Target, a 2Fe-2S ferredoxin from Cytophagales: MPKITIKNLNNQEVDLYDPNKSVLQHLGEAYIDWMQACGGKGRCTTCAMVVHNGTQYLNVLTAAEEKFKNLGRLNSNQRLACQCVASGDIVISTPEKYQLPHVNYSDN

Starting antibody Fv, numbered sequentially along its heavy (H:) and light (L:) chains: VH: QVQLKESGPGLVAPSQSLSITCTVSGLSLSRIDVNWVRQPPGKGLEWLGMIFRNDKIAYNSTLKSRLSISKDNSKSQIFLKMNSLQTIDDARYYCVRGDNVNRPFAYWGQGTLVTVSA VL: QAVVTQESALTTSPGETVTLTCRSSTGAIEETHLMNWVQEKPDHLFTGLIGATENRIPGVPARFSGSLIGDKAALTITGAQTEDEAIYFCALGDNNLHVFGGGTKLTVL

Folding the sequences together gives this model.
Amino acid sequence: MPKITIKNLNNQEVDLYDPNKSVLQHLGEAYIDWMQACGGKGRCTTCAMVVHNGTQYLNVLTAAEEKFKNLGRLNSNQRLACQCVASGDIVISTPEKYQLPHVNYSDN
Amino acid sequence: QVQLKESGPGLVAPSQSLSITCTVSGLSLSRIDVNWVRQPPGKGLEWLGMIFRNDKIAYNSTLKSRLSISKDNSKSQIFLKMNSLQTIDDARYYCVRGDNVNRPFAYWGQGTLVTVSA
Amino acid sequence: QAVVTQESALTTSPGETVTLTCRSSTGAIEETHLMNWVQEKPDHLFTGLIGATENRIPGVPARFSGSLIGDKAALTITGAQTEDEAIYFCALGDNNLHVFGGGTKLTVL
């Protein structure tokens, strides 16, 4: 079963059990706190993730992601978790800008 | 069906402590964040604090010296304690749950009225 | 601590679009402030509407939408209905601390 590894949450693993669900949906169903100001609809960048490994397992950029990259709001090493479906193992982290104060992030 | 119910003393003497219990049914406390909010008569809302599902706590900075929030997962209860009550603490007190960090005020209890009088 | 300001009262009519706003004394409201909107109806009936700027709570009618407009957060009711007559509060989130606005009384005539 493919897995999400969240590097800056002490390498916590989340199972990618449904190939039709987004990365954000898998995170939410595993009770991982992640911002999503637009409700995962690609209208904001708060669900962004840094992708460290496994970019080949992600779908091509969506129109929403291309829009935000063109606006300079999504970095080249970032994807929107709500716009991504993963077919294999990925390693991600929460961008510093979107980190939550009650969460104990790690330095991995 | 998830429900939140506050239970409090009703009437409290000045300078005494307030203890309110929020009982949650239909959902484990390990899955939710719970806020405490109050509304003085005829006035707006004041956030008092919250306890996250990972047991971290945040308090209203102006009230934090008088507040204590805790929970008992086995009883599905969250507790608010407030010390040194005065008449300015008259309010309806609510427990309020979120289902994720983005929606902390999604679902409200009925509230319990607390009156501070001699 | 921030002061969160809302219109004290607004009047609209059934079928009209009305926008309620929320402003922070500390500066522009951004997506990371995770603004929430809450409705109060008689007798002390509180219902969450919007979380994190525009994240609609399940079961909330689609006529309610949240957004950022300039430096403010906004709640827009597209096609207001008579049952939307209520008091609406916004809540600013910052660093796990929350501050409610004073509330807007919406009248639908």
């Amino acid at each position: 079963m493919p897995k999400i590894t969240i590097k800056n949450l002490n390498n916590q693993e989340v199972d990618l059990y449904d190939p039709n669900k987004s990365v954000l949906q898998h995170l939410g169903e595993a009770y991982i706190d992640w911002m999503q100001a637009c409700g995962g609809k690609g209208r904001c960048t708060t669900c962004a993730m840094v992708v460290h490994n496994g970019t080949q397992y992600l779908n091509v950029l969506t129109a929403a992601e291309e829009k935000f990259k063109n606006l300079g709001r999504l970095n080249s090493n970032q994807r929107l978790a709500c716009q991504c479906v993963a077919s294999g193992d990925i390693v991600i982290s929460t961008p510093e800008k979107y980190q939550l104060p009650h969460v104990n992030y790690s330095d991995n | 069906q998830v429900q939140l119910k506050e239970s409090g003393p009703g009437l409290v003497a000045p300078s005494q402590s307030l203890s309110i219990t929020c009982t949650v049914s239909g959902l484990s406390l390990s899955r939710i964040d719970v806020n405490w909010v109050r509304q003085p008569p005829g006035k707006g809302l004041e956030w008092l604090g919250m306890i996250f599902r990972n047991d971290k706590i945040a308090y209203n900075s102006t009230l934090k010296s008088r507040l204590s929030i805790s929970k008992d997962n086995s009883k599905s209860q969250i507790f608010l304690k407030m010390n040194s009550l005065q008449t300015i603490d008259d309010a309806r007190y609510y427990c309020v749950r979120g289902d994720n960090v983005n929606r902390p005020f999604a679902y409200w209890g009925q509230g319990t009225l607390v009156t501070v009088s001699a | 601590q921030a002061v969160v300001t809302q219109e004290s009262a607004l009047t609209t009519s059934p079928g009209e679009t009305v926008t309620l706003t929320c402003r922070s004394s500390t500066g522009a409201i951004e997506e990371t402030h995770l603004m929430n909107w809450v409705q109060e109806k008689p007798d002390h009936l509180f219902t969450g509407l919007i979380g994190a700027t525009e994240n609609r709570i399940p079961g909330v009618p689609a006529r309610f939408s949240g957004s950022l407009i300039g430096d403010k957060a906004a709640l827009t009711i597209t096609g207001a209905q008579t049952e939307d007559e209520a008091i609406y509060f916004c809540a600013l989130g910052d660093n796990n601390l929350h501050v409610f606005g004073g509330g807007t009384k919406l009248t639908v005539l």

All structures and outcomes described here were computed rather than measured, and may not reflect real binding.

## Candidate 1

L:E54D was predicted to make the antibody bind worse. In CDR-L2, L:E54 had formed a salt bridge with target R43, lain against C38 and shared a backbone hydrogen bond with A37. Aspartate kept only the salt bridge, and the bridge from L:E31 to target R73 also disappeared. Charge alone seemed insufficient without glutamate's longer reach.

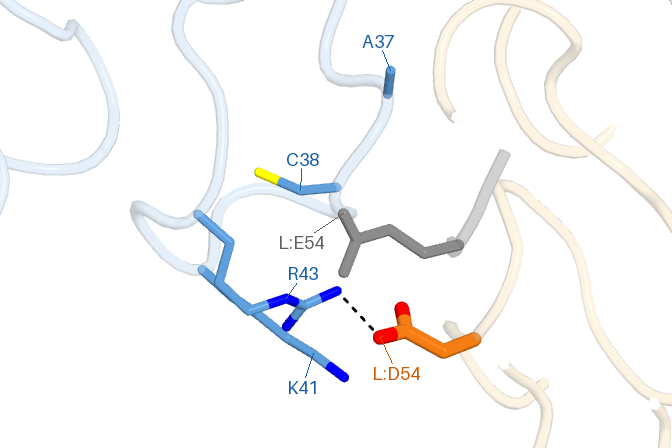
L:E54D near target A37, C38 and R43, with the old side chain gray, the new one orange and target residues blue. These views use one predicted model apiece and draw its polar contacts as dashes; a bond that most other predictions lack is treated as absent in the text.

## Candidate 2

With L:N96D, predicted binding improved relative to the parent sequence. This CDR-L3 residue still rested against target P101 and H102, but now also hydrogen-bonded to the backbone and side chain of H102, while H:K56 gained contact with that histidine. A carboxylate is a strong hydrogen-bond acceptor, which probably suited this site. The edit was carried forward.

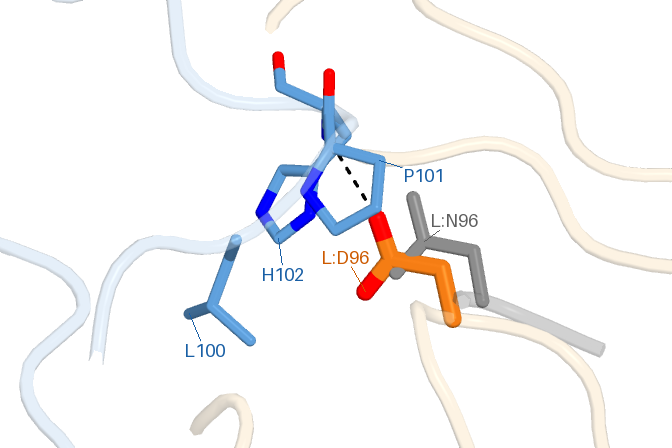
L:N96D beside target L100, P101 and H102.

## Candidate 3

The L:E31T variant performed far worse than the parent sequence in the model. In CDR-L1, L:E31 had touched target C44 and paired with R73. Short, neutral threonine cannot form that salt bridge, a plausible cause, but the variant could not be placed reliably enough to read its contacts.

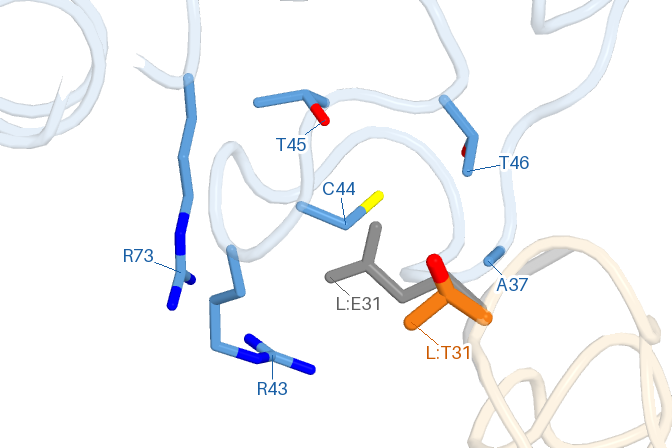
L:E31T with target C44, T46 and R73.

## Candidate 4

Combining H:V101Y and L:E54Y gave a much weaker predicted binder. In CDR-H3, H:Y101 kept valine's contact with target L100 but exchanged D33 for H102. L:Y54 stayed against C38 without bridging to R43, and the L:E31 bridge to R73 was lost too. The missing charge pairs may have mattered, although this candidate could not separate the edits.

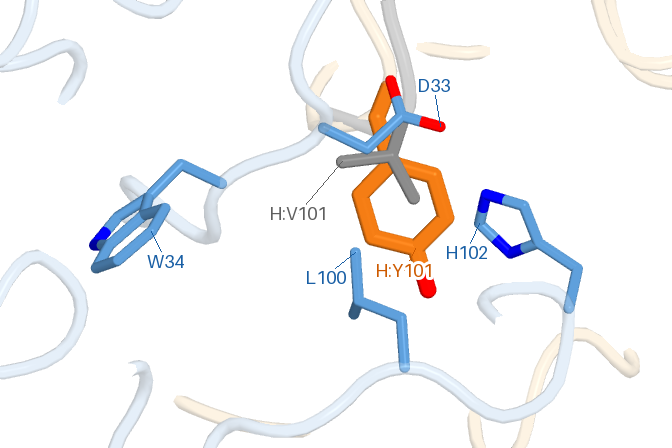
H:V101Y among target D33, W34, L100 and H102.

## Candidate 5

Together, H:F52Q and L:T53V were predicted to make binding far worse. The H:F52 ring in CDR-H2 had lain against target H102, whereas L:T53 in CDR-L2 only grazed A37. Removing the aromatic surface was a possible cause, but the modelled arrangement was too uncertain to implicate either edit.

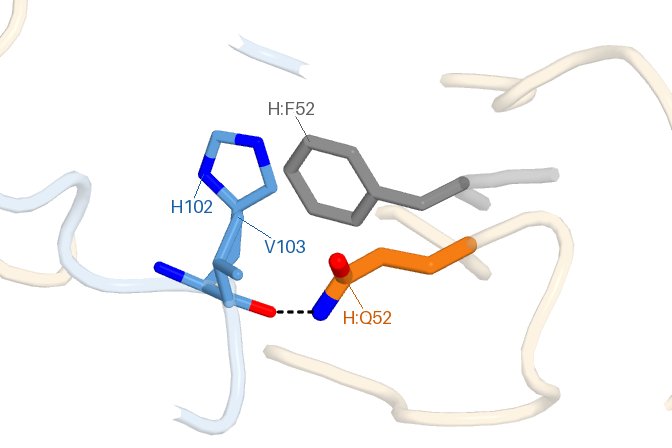
H:F52Q near target H102 and V103.

## Candidate 6

With H:R31W and H:F52W, computed binding weakened sharply. H:W31, in CDR-H1, still contacted target Y31, and H:W52 added a hydrogen bond to its contact with H102. Elsewhere, an unfavorable approach between H:D33 and target D33 was relieved, but H:R53 lost its salt bridge to that aspartate and L:N95 left P101. The bulkier rings may have displaced their neighbors.

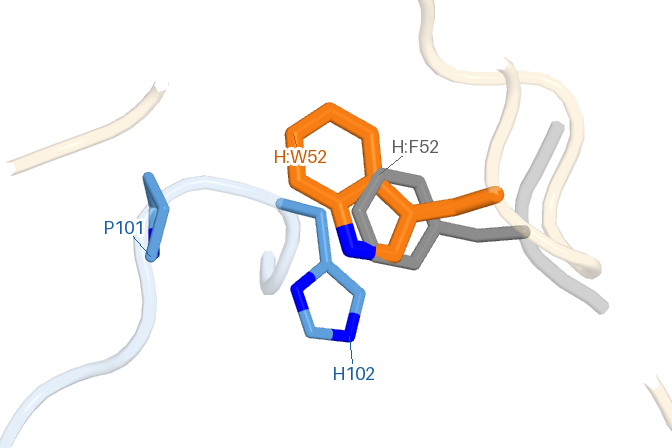
H:F52W beside target P101 and H102.

## Candidate 7

The variant carrying L:E54T and L:N55S fared far worse than the parent sequence in the prediction. L:T54 gave up the R43 salt bridge and only brushed target A37, C38 and G39, while L:S55 retained little of asparagine's contact with G39. The H:R53 bridge to target D33 also went. The shorter side chains apparently left CDR-L2 loosely seated.

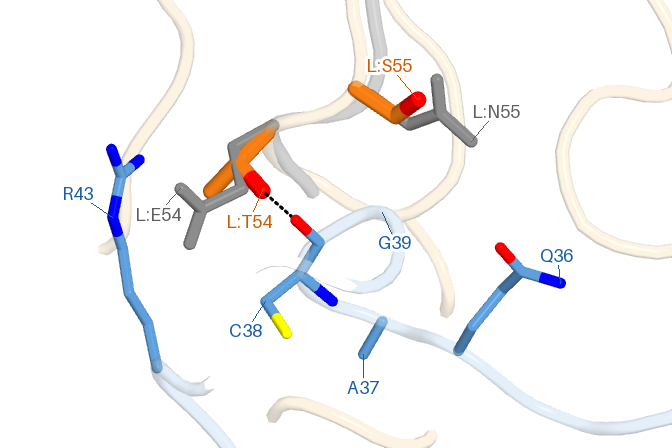
L:E54T and L:N55S along target Q36 to G39 and R43.

## Candidate 8

L:N95K yielded a much weaker predicted binder. Asparagine in CDR-L3 had rested on target P101, which lysine scarcely reached, and neighboring L:D96 lost its hydrogen bonds and close contact with H102. The long, positive side chain probably disturbed the loop's fit.

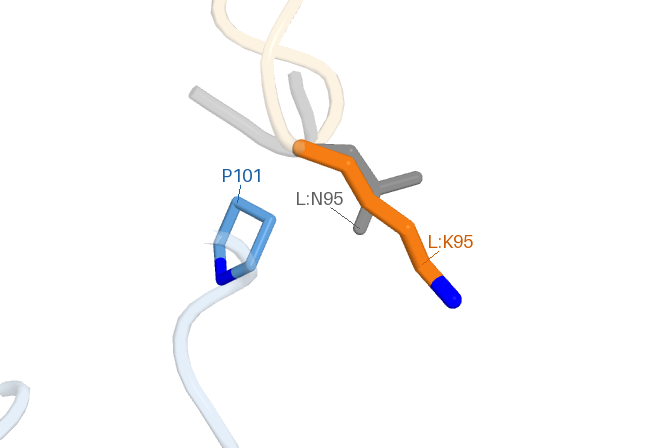
L:N95K near target P101.

## Candidate 9

H:V101S with H:N102I was expected to make binding much worse. Serine replaced valine's contacts with target D33 and L100 by a hydrogen bond to D33. Isoleucine still touched Q36, but lost asparagine's contact with M35 and its hydrogen bonds to the W34 and Q36 backbone, which a hydrocarbon side chain cannot make. Either loss in CDR-H3 could have contributed.

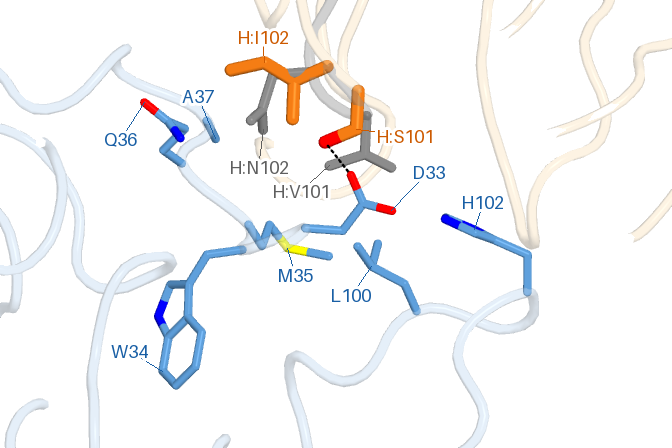
H:V101S and H:N102I among target D33 to A37, L100 and H102.

## Candidate 10

H:R31K left predicted binding essentially unchanged. Lysine lay against target Y31 as arginine had, suggesting that either long, basic side chain could serve. L:L34 lost a contact with A37 at no apparent cost. The parent sequence kept arginine.

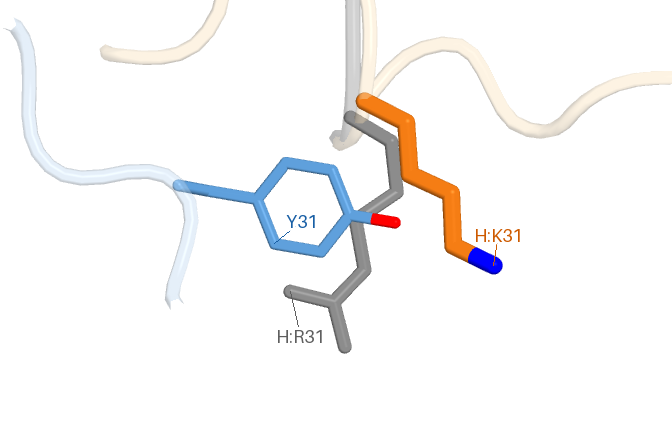
H:R31K beside target Y31.

## Candidate 11

The variant with L:D94H and L:L97V outperformed the parent sequence in the model. Neither CDR-L3 position touched the target consistently, before or after, so contacts did not explain the gain. An indirect effect on the intervening L:N95 and L:D96 was possible. Both edits were carried forward, their separate contributions unknown.

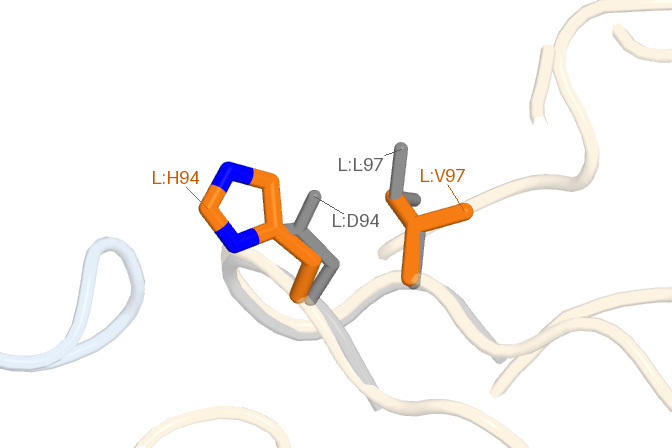
L:D94H and L:L97V, with no target residue close enough to be drawn.

## Candidate 12

H:P104R produced a stronger predicted binder. Proline in CDR-H3 had made no stable target contact, and arginine only skimmed L100 and H102. However, H:V101 gained a backbone hydrogen bond to target D33, and L:N55 bonded to the backbone of Q36 and A37. The H:R53 salt bridge was lost, as were contacts of L:A52 with A37 and L:N55 with G39. Removing proline's backbone constraint may have let the loops settle more favorably. The edit was carried forward.

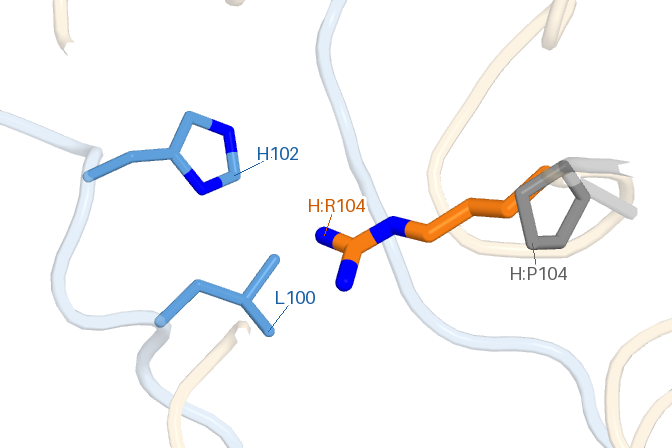
H:P104R near target L100 and H102.

## Candidate 13

L:T53D with L:N55T was predicted to make binding far worse. L:D53 gained contact with target G39, but L:T55 disengaged, giving up the hydrogen bonds to Q36 and A37. In CDR-H3, H:V101 lost its bond to target D33, and H:N102 its hold on W34 and M35. As in candidate 7, a shorter residue at L:55 accompanied the decline, though never as the sole edit.

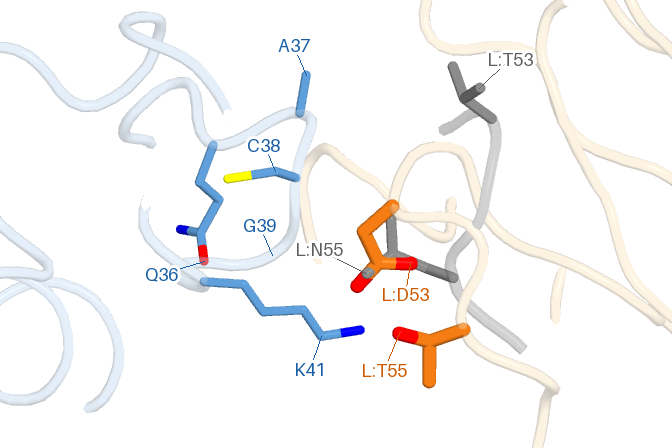
L:T53D and L:N55T near target Q36 to G39, with the old binder overlaid on the new pose.

## Candidate 14

With H:R31Y and H:V101K, modelled binding fell steeply. H:Y31 still touched target Y31 but lacked the hydrogen bond arginine had by then formed. H:K101 contacted Q36 instead of D33, M35 and L100, and H:N102 lost its bond to W34. New hydrogen bonds from H:R53 and H:N100 to the target backbone did not compensate. Lysine plausibly suited this partly nonpolar site poorly, although its effect was not isolated.

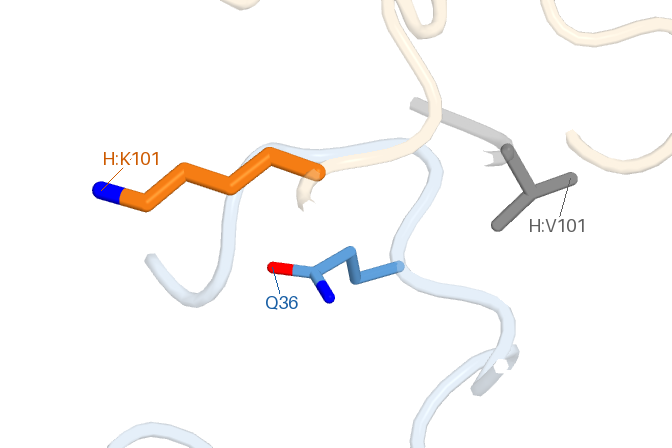
H:V101K near target Q36, with the old binder overlaid on the new pose.

## Candidate 15

The L:E54Y variant was predicted to perform far worse than the parent sequence. Tyrosine lay against target A37 and C38 but lost the R43 salt bridge and the backbone hydrogen bond with A37. A restored H:R53 bridge to target D33 and a bond from L:N55 to the G39 backbone did not offset this. Together with the aspartate and threonine variants, this suggested a need for both negative charge and length.

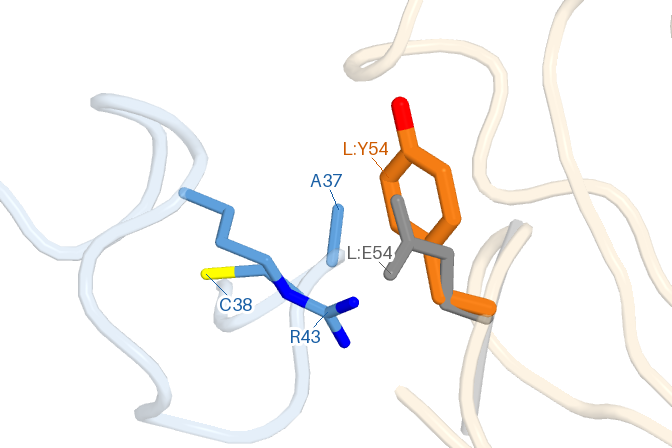
L:E54Y beside target A37, C38 and R43.

## Overall result

The best design, candidate 12, combined L:N96D, L:D94H, L:L97V and H:P104R. It had a confidently modelled interface and was predicted to bind far better than the starting antibody.

Its sequence: VH: QVQLKESGPGLVAPSQSLSITCTVSGLSLSRIDVNWVRQPPGKGLEWLGMIFRNDKIAYNSTLKSRLSISKDNSKSQIFLKMNSLQTIDDARYYCVRGDNVNRRFAYWGQGTLVTVSA VL: QAVVTQESALTTSPGETVTLTCRSSTGAIEETHLMNWVQEKPDHLFTGLIGATENRIPGVPARFSGSLIGDKAALTITGAQTEDEAIYFCALGHNDVHVFGGGTKLTVL

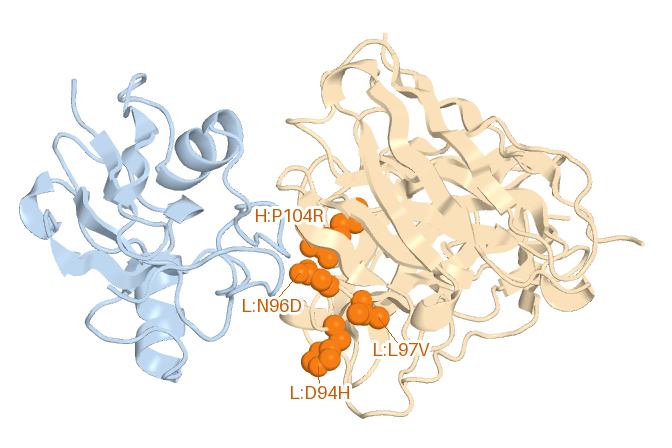
The final complex, with the target pale blue, the binder pale orange and side chains that differ from the start as orange spheres.

Against this target, the predictions favored glutamates at L:54 and L:31, reaching target R43 and R73. Around target P101 and H102, they favored aspartate at L:96, asparagine over lysine at L:95 and arginine over proline at H:104. The L:H94 and L:V97 pair helped without direct contact.

On evidence from paired edits only, they also favored asparagines at H:102 and L:55 to bond with the target backbone from W34 to A37, compact nonpolar valine at H:101 against M35 and L100, and phenylalanine at H:52 against H102. Either arginine or lysine suited H:31 beside target Y31, and the H:R53 salt bridge appeared dispensable. The predictions argued against shortening or neutralizing the glutamates, removing the amides that bond to the target backbone, and putting bulky rings or lysine at H:101.